# Mutating an antibody Fv against BPUM_1088

The starting design was an antibody Fv that sat across the strands and a neighboring helix of the UPF0738 protein BPUM_1088 from Bacillus pumilus, mainly through its heavy chain. All structures and outcomes here are a model's predictions, plausible but never measured.

Target: MQNRIEIAEATLKEDRLILTTKSEEQIQKAKASGQMLVDSDHFAFVYILENEESFSYLILGEDTWAPLKEAMTLDIPVYLAAEGHSLELIQLHQELHYLIDNIKDNANYGDMEEKVKSTFL

Starting design: VH: EVQLVQSGAEVKKPGESLKISCKGSGYTFTDYVIAWVRQMPGKGLEWMGMIYPELGLARYSPSFQGQVTISADKSITTAYLQWSSLKASDTAMYYCARFEKSLEHALRYWGQGTLVTVSS VL: DIVMTQTPLSSPVTLGQPASISCRSSQSLVHSNGDNYLSWLQQRPGQPPRLLIYKASNRASGVPDRFSGSGAGTDFTLKISRVEAEDVGVYYCMQTLRAPYTFGGGTKVEIK

Predicted complex (target, then binder):
């Protein structure tokens, strides 16, 4: 199932963070849900994108965490972009704060707990 | 038609483990989110959390984070709610419910409920 | 967390008369798409909850037109234009704008 979106590049600008993917087709019709999940087995956060019939899952792996931390610190919006299209990832900061709070000092998350603490806290 | 069928009532003692199930049918299981809702005796409804079955990833209410495990087996179109160690305060009715299409954000279909009784 | 407050807690109503249930949220339930993510559920005695209204004012399939929802932002109302015996039960509002999703405390509708 090709409903997972990987980030090829993270570009921090003064007024926004741009997460670039090669899957322009998936961005064109998607809506940002404002909801996120934790995938502790793969050390990733997942941002939910919504289509009329189903979901797409934006995978925010470890290589995106440092730029995401910086965007949170600067309180600037984060965009998902592909050739000619961009989509603001609404509520990302609020969701990420919520998930990080759930993970910290929680052994149920295994190794992800320490990785999250070292990057975001 | 869309149906959510839950496993039967349970009578347990404190400290025992339990896994209850919610089998979905009549729709594409991985396209929809399943929520678990608790209703303590004589009380209102509480959202416990939900699962995206395609990924097998759950999201929990803070009140239930670390208290239960929500999981799914998409090969048999079934969601689960699980306790590693039950408490008397876990005595309640537990419902599974399916959200409607992703943009409507409504719990349209409900299971019949599973009564869990935990007593010494 | 978005707190949902329902009033009244109990609504005894004479058959055939209207009932009105209020739900207030601690934060706006308006999504960036303009919709209000507020649902109304009915729970008859001994039964699972049943969806009545979604997105504040849309009746779910199979729900009689005597049920109507209105409101926006933080203030919402469910109305039953003529209460029937089968309407006895507890009614809940629920927000699904932001996790954790939360319910109102419930309003018991009973005859008399």

Binder residues are marked HC (heavy chain) or LC (light chain), and unmarked residues are the target's. Numbering is sequential along each chain and follows no antibody scheme.

HC Y52 lay against L37, I48, F55 and Y57 and, like LC Y101, hydrogen-bonded to Q35. HC R59 reached the helix at E95 and Y98, while CDR-H3 met the stretch from E50 to F55.

A script made each candidate from the best design so far, called the parent. Mutations carried forward only when a candidate became the parent.

## CDR-H2 and the target's strands

Candidate 1 made four HC mutations: M to F at position 50, L to S at 55, L to N at 57 and R to V at 59. The methionine had grazed Q35, the leucines had covered Y57, L37 and D39, and the arginine had held M36, L37, E95 and Y98. Honestly, this mutant looked like a large step backward in the prediction. It could not be placed reliably, perhaps because nonpolar packing and a salt bridge were removed together.

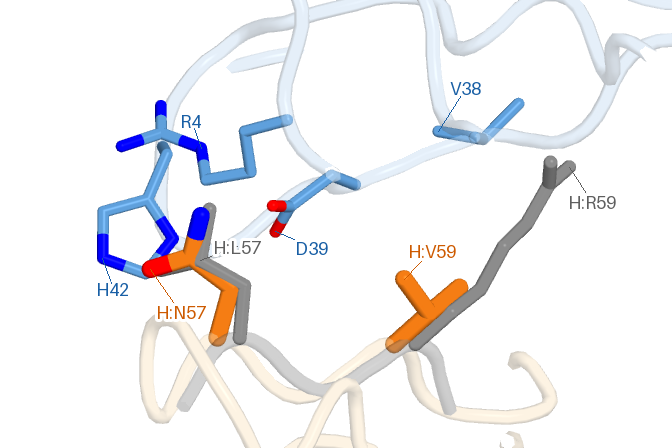
HC R to V at 59 and L to N at 57 near R4, V38, D39 and H42, with the old binder laid onto the new pose (old side chains gray, new orange, target blue). The close-ups each come from a single predicted structure, whose polar contacts are dashed; the description keeps to bonds found in a majority of the models.

## CDR-H3 and the acidic loop

Candidate 2 changed K to H at HC position 101, where lysine had only brushed E52 and E53. In this model, the mutation appeared to leave the binder slightly better at binding, and the candidate became the parent. Histidine settled against E50, S54 and F55 and hydrogen-bonded to the backbone of N51 and S54. A compact polar ring probably suited this loop, although HC S102 and HC H105 gave up hydrogen bonds to N51 and E50.

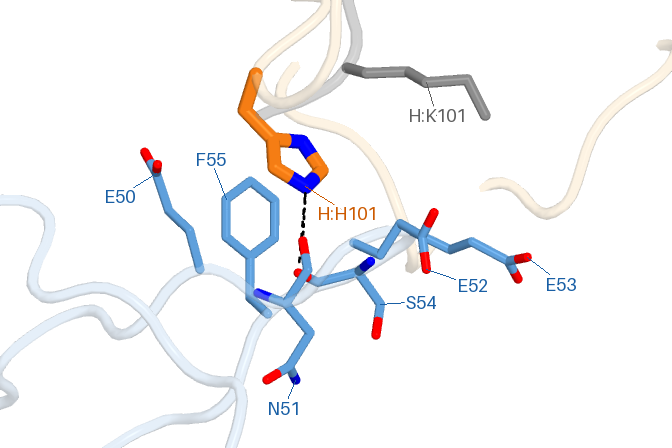
HC K to H at 101, beside target residues E50 to F55.

## Across the binding face

Candidate 3 combined L to I at HC position 57, F to V at HC 99, H to F at LC 31 and A to L at LC 99. HC L57 had touched L37 and D39, LC H31 had skimmed A32 and I90, and the others had no lasting contact. For this binder, predicted association was favored over the parent, which it replaced. HC I57 added V38, LC F31 rested on I90 and LC L99 reached Q35. Broader packing may have helped, but no single mutation could be credited.

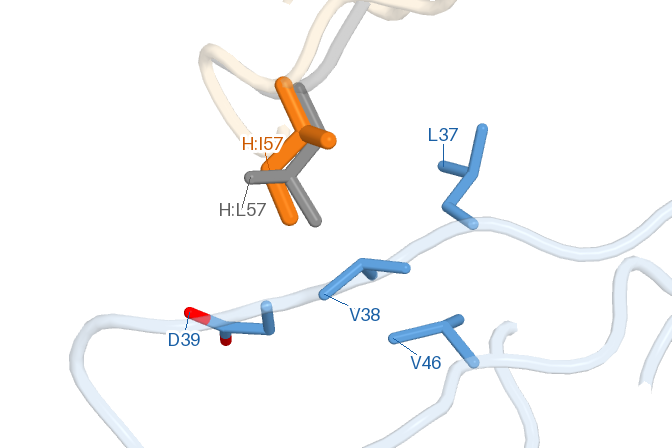
HC L to I at 57, with L37, V38, D39 and V46.

Candidate 4 carried four HC mutations: D to K at position 31, R to N at 59, L to Y at 103 and H to N at 105. The aspartate had hydrogen-bonded to S54 and the histidine to E50, the arginine had linked strand and helix, and the leucine had no stable partner. With these in place, the target was predicted to be engaged far worse than by the parent. No dependable pose emerged. Losing the arginine's reach and charge was one possible cause.

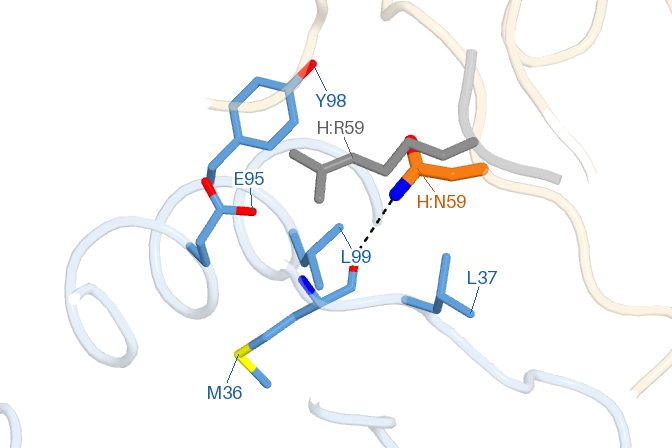
HC R to N at 59, with M36, L37, E95, Y98 and L99.

## The heavy-chain loops around F55 and Y57

Candidate 5 changed L to M at HC position 55, which had leaned on Y57. Honestly, the modelled mutant looked like a wash. Methionine kept Y57 and reached R4 and V46, suggesting that one flexible nonpolar side chain served as well as the other.

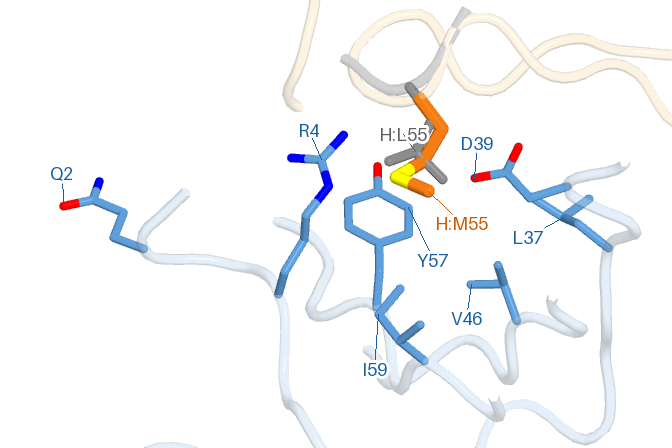
HC L to M at 55, near R4, V46 and Y57.

Candidate 6 paired T to S at HC position 30 with H to T at HC 101. The former residue had grazed S54 and Y57, and the latter had pressed against E50 and F55. In this model, the pair appeared to leave the binder worse at binding. HC T101 kept that packing, but HC S30 had no lasting contact and HC D31 lost S54. Either smaller side chain might have loosened the fit.

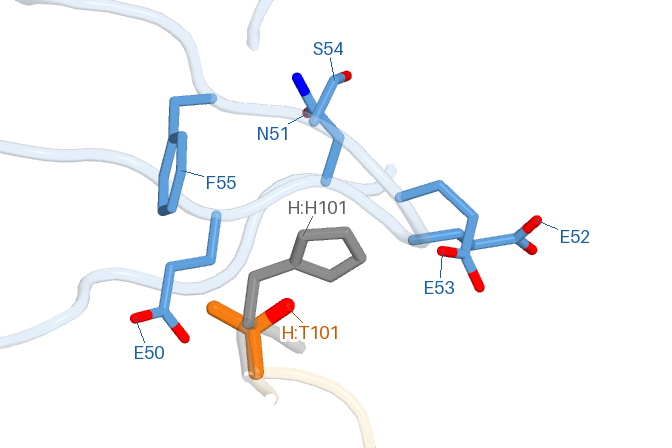
HC H to T at 101, beside target residues E50 to F55.

Candidate 7 changed I to Y at HC position 57, which had covered L37, V38 and D39, and S to R at HC 102, which had brushed E52. For the binder carrying both, predicted association was strongly disfavored relative to the parent. Yet the tyrosine hydrogen-bonded to D39 and the arginine to the E52 backbone. HC D31 came near the like-charged E53, a possible penalty, but the contacts otherwise explained little.

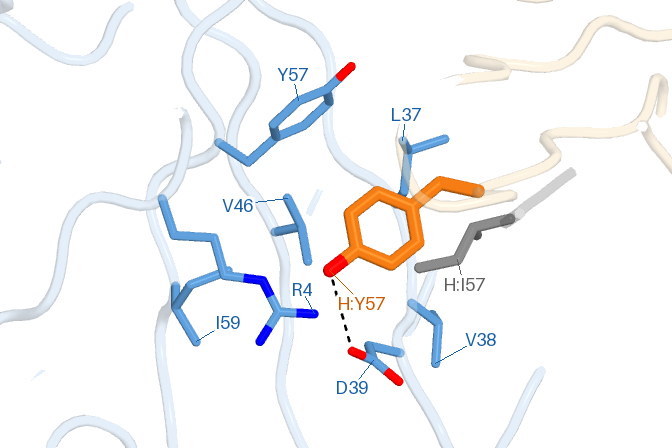
HC I to Y at 57, near target L37, D39, V46 and Y57.

Candidate 8 changed D to T at HC position 31, a hydrogen-bond partner of S54. With threonine in place, the modelled target was engaged about as well as by the parent. The residue still touched S54 without the bond, and new hydrogen bonds from HC E54 to Q2 and Y57 may have compensated.

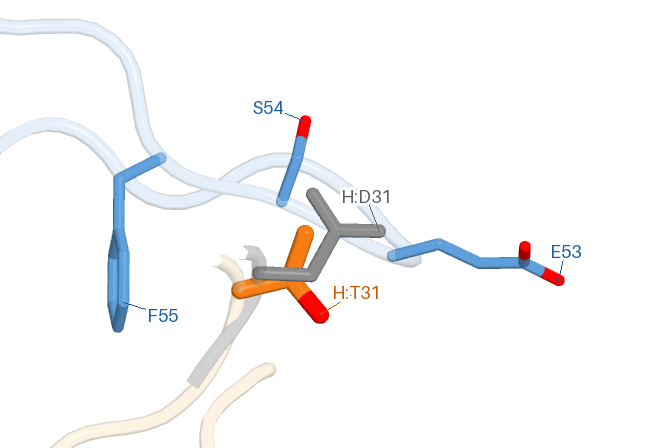
HC D to T at 31, with E53, S54 and F55.

Candidate 9 changed Y to F at HC position 32, which had scarcely reached F55. Honestly, the prediction looked like a draw. Phenylalanine made the same glancing contact, so the hydroxyl seemed dispensable.

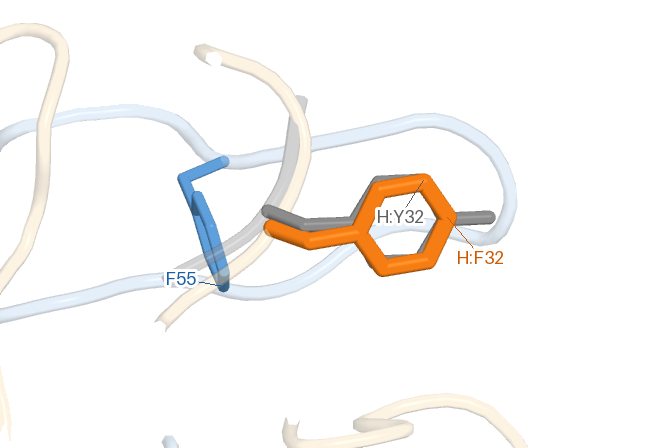
HC Y to F at 32, beside F55.

## CDR-L1 and the rim around K31

Candidate 10 changed I to L at HC position 57 and F to I at LC 31. The old residues had rested on L37 through D39 and on I90, respectively. In this model, the pair appeared to make binding slightly better, and this candidate became the parent. HC L57 let go of V38, LC I31 only grazed K31, and HC E104 gained a salt bridge to K31. That indirect gain may have outweighed the lost packing.

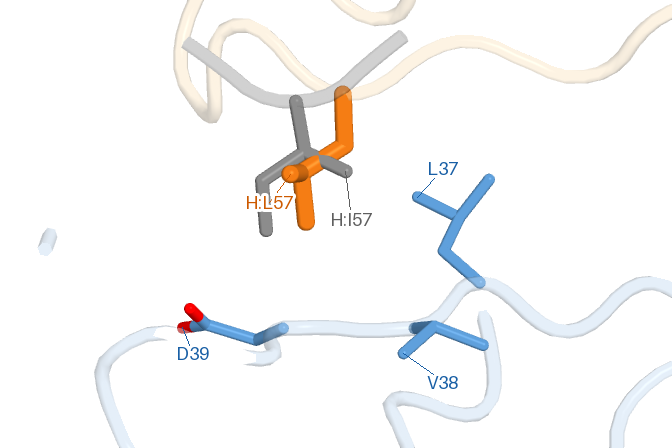
HC I to L at 57, with L37, V38 and D39.

Candidate 11 combined R to D at HC position 108 with three LC mutations: I to F at 31, N to D at 33 and L to A at 99. Of the old residues, only LC L99, on Q35, and LC I31, faintly on K31, had met the target. For this binder, predicted association was on par with the parent. LC F31 spread over K31, S33, I90 and Q91, and LC D33 formed a salt bridge with K31. HC E104 lost its own bridge and LC A99 fell short of Q35, so gains and losses plausibly cancelled.

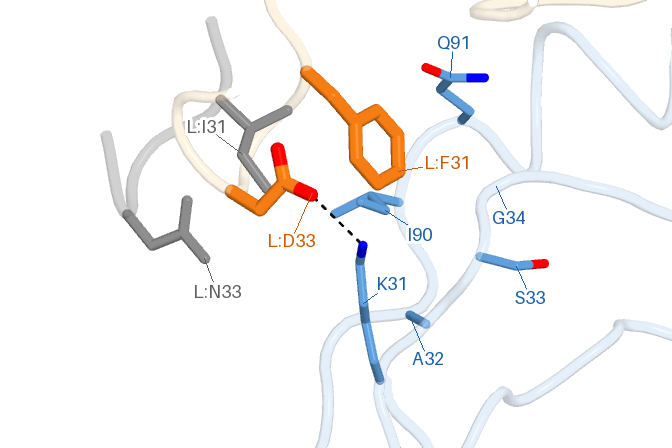
LC I to F at 31 and N to D at 33, near target K31, S33, I90 and Q91.

## The acidic loop and the wider interface

Candidate 12 changed L to I at HC position 57, H to V at HC 101, S to K at HC 102 and L to A at LC 99. In that order, the old residues had touched L37 and D39; E50, N51 and F55; E52, lightly; and Q35. With these mutations in place, predicted engagement was worse than the parent's. HC K102 gained a salt bridge to E53, but valine could not supply the hydrogen bond to N51, and alanine lost Q35. Those losses may have mattered more.

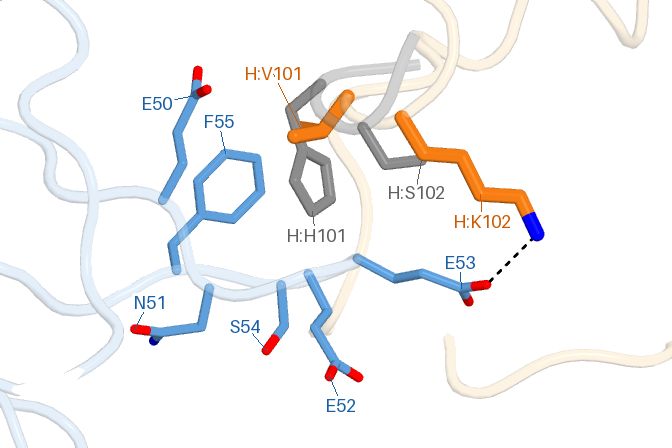
HC H to V at 101 and S to K at 102, beside target residues E50 to F55.

Candidate 13 changed only L to I at HC position 57, on L37 and D39. Honestly, this mutant looked like a wash in the model. Isoleucine kept the same partners, which suggested that candidate 10 owed its small gain more to the LC mutation.

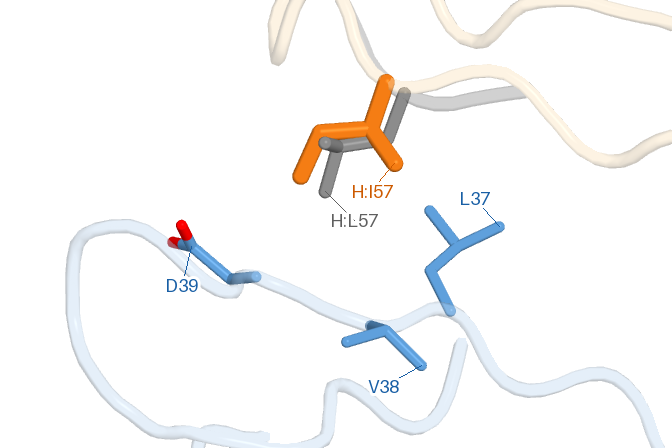
HC L to I at 57, with L37, V38 and D39.

Candidate 14 changed S to I at HC position 102, which had skimmed E52. In this model, the binder appeared no better or worse at binding. Isoleucine lay along E50, N51 and E52, but HC H101 left E50 and HC D31 left S54, apparently an even trade.

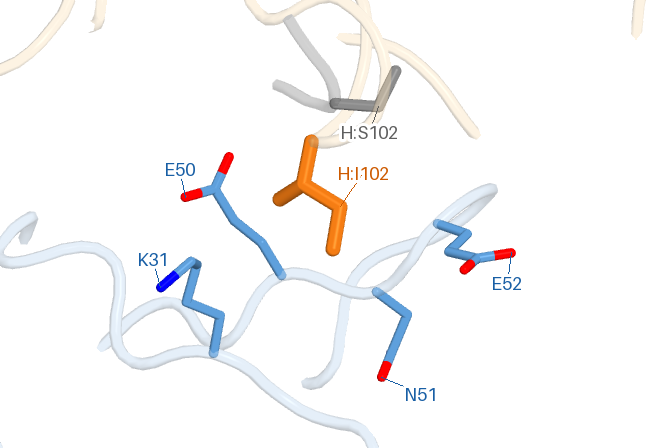
HC S to I at 102, with K31, E50, N51 and E52.

Candidate 15 changed N to S at LC position 58, a CDR-L2 site without lasting target contact. For the binder carrying it, computed association matched the parent's. Serine also stayed clear of the target, the likely reason it mattered so little.

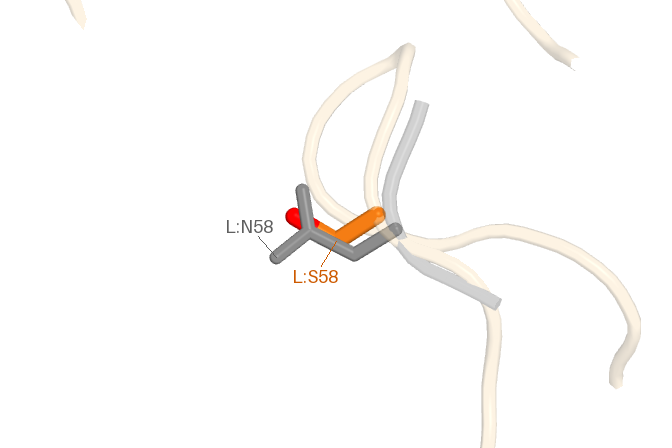
LC N to S at 58, with no target residue near enough to draw.

Candidate 16 changed H to Y at HC position 101, which had touched E50 and F55 and hydrogen-bonded to the N51 backbone. With tyrosine in place, the target was predicted to be engaged far worse. Tyrosine bonded instead to the backbone of E52, E53 and S54, while HC D31 lost S54. The larger ring may have shifted the fit, though the contacts did not explain so steep a fall.

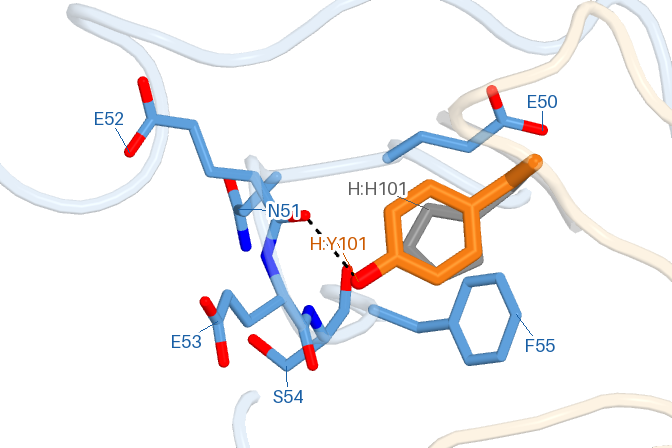
HC H to Y at 101, beside target residues E50 to F55.

## CDR-H2 over L37 and Y57

Candidate 17 changed Y to N at HC position 52 and Y to E at LC 37. The HC tyrosine had covered L37, I48 and F55 and hydrogen-bonded to Q35, and the LC tyrosine had bonded to K31. Honestly, the modelled mutant looked like a major setback. HC N52 kept L37 and bonded to Y57 but lost Q35, I48 and F55, while LC E37 found no stable partner. Uncovering the nonpolar patch probably hurt, although neither mutation was tried alone.

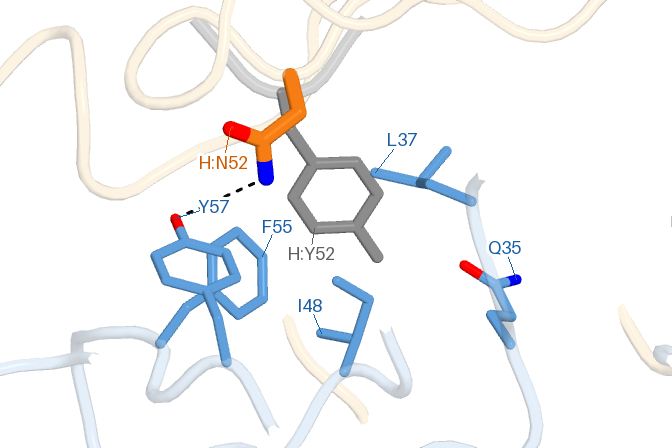
HC Y to N at 52, with Q35, L37, I48, F55 and Y57.

Candidate 18 changed L to Y at HC position 55, which had rested on Y57, and R to L at HC 59, which had held M36, L37, E95, Y98 and L99. In this model, the pair appeared to leave the binder far worse at binding. The tyrosine hydrogen-bonded to D39, while HC L59 merely touched M36 and L37. Losing the backbone hydrogen bond and the helix contacts was probably costly.

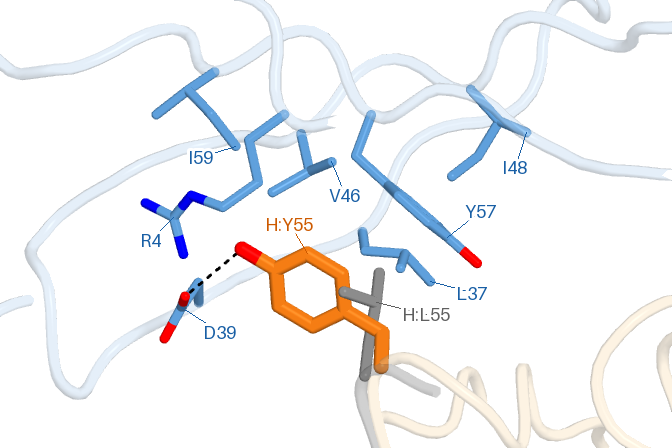
HC L to Y at 55, near L37, D39, V46 and Y57.

Candidate 19 changed only L to Y at HC position 55, the neighbor of Y57. For this binder, predicted association was disfavored relative to the parent. Tyrosine hydrogen-bonded to R4 and D39 and touched V46 and Y57, so the contacts offered no clear reason, though its rigid bulk may have fitted poorly. The deeper fall in candidate 18 pointed to an added cost of replacing HC R59.

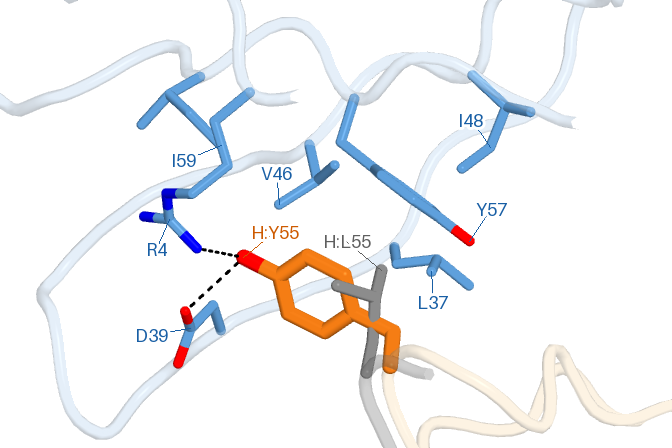
HC L to Y at 55, near R4, D39, V46 and Y57.

## The whole interface

The best design was candidate 10, predicted to bind far better than the start. It carried F to V at HC position 99, K to H at HC 101, H to I at LC 31 and A to L at LC 99, with HC 57 back at leucine.

Final design: VH: EVQLVQSGAEVKKPGESLKISCKGSGYTFTDYVIAWVRQMPGKGLEWMGMIYPELGLARYSPSFQGQVTISADKSITTAYLQWSSLKASDTAMYYCARVEHSLEHALRYWGQGTLVTVSS VL: DIVMTQTPLSSPVTLGQPASISCRSSQSLVISNGDNYLSWLQQRPGQPPRLLIYKASNRASGVPDRFSGSGAGTDFTLKISRVEAEDVGVYYCMQTLRLPYTFGGGTKVEIK

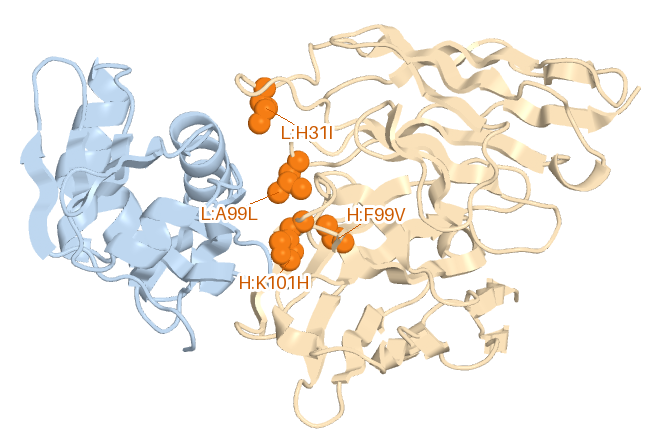
The final complex, with the target pale blue, the binder pale orange and side chains that differ from the start as orange spheres.

The predictions favored a binder that covered the target's nonpolar strand surface and made polar contacts around it. At the center, that meant an aromatic HC Y52 over L37, I48 and F55, leucine or methionine at HC 55, and leucine or isoleucine at HC 57. On the flanks, it meant a long, positive HC R59 joining the M36 backbone to E95, and a compact, hydrogen-bonding HC H101 at the acidic loop. LC L99 on Q35 and an acidic partner for K31 accompanied gains but were never tested in isolation.

The model tolerated threonine at HC 31, phenylalanine at HC 32, isoleucine at HC 102 and serine at LC 58. It disfavored tyrosine at HC 55 or HC 101, even with new hydrogen bonds. On the less direct evidence of combined mutations, it also argued against replacing HC Y52 or HC R59, shrinking HC H101, or pairing tyrosine at HC 57 with arginine at HC 102.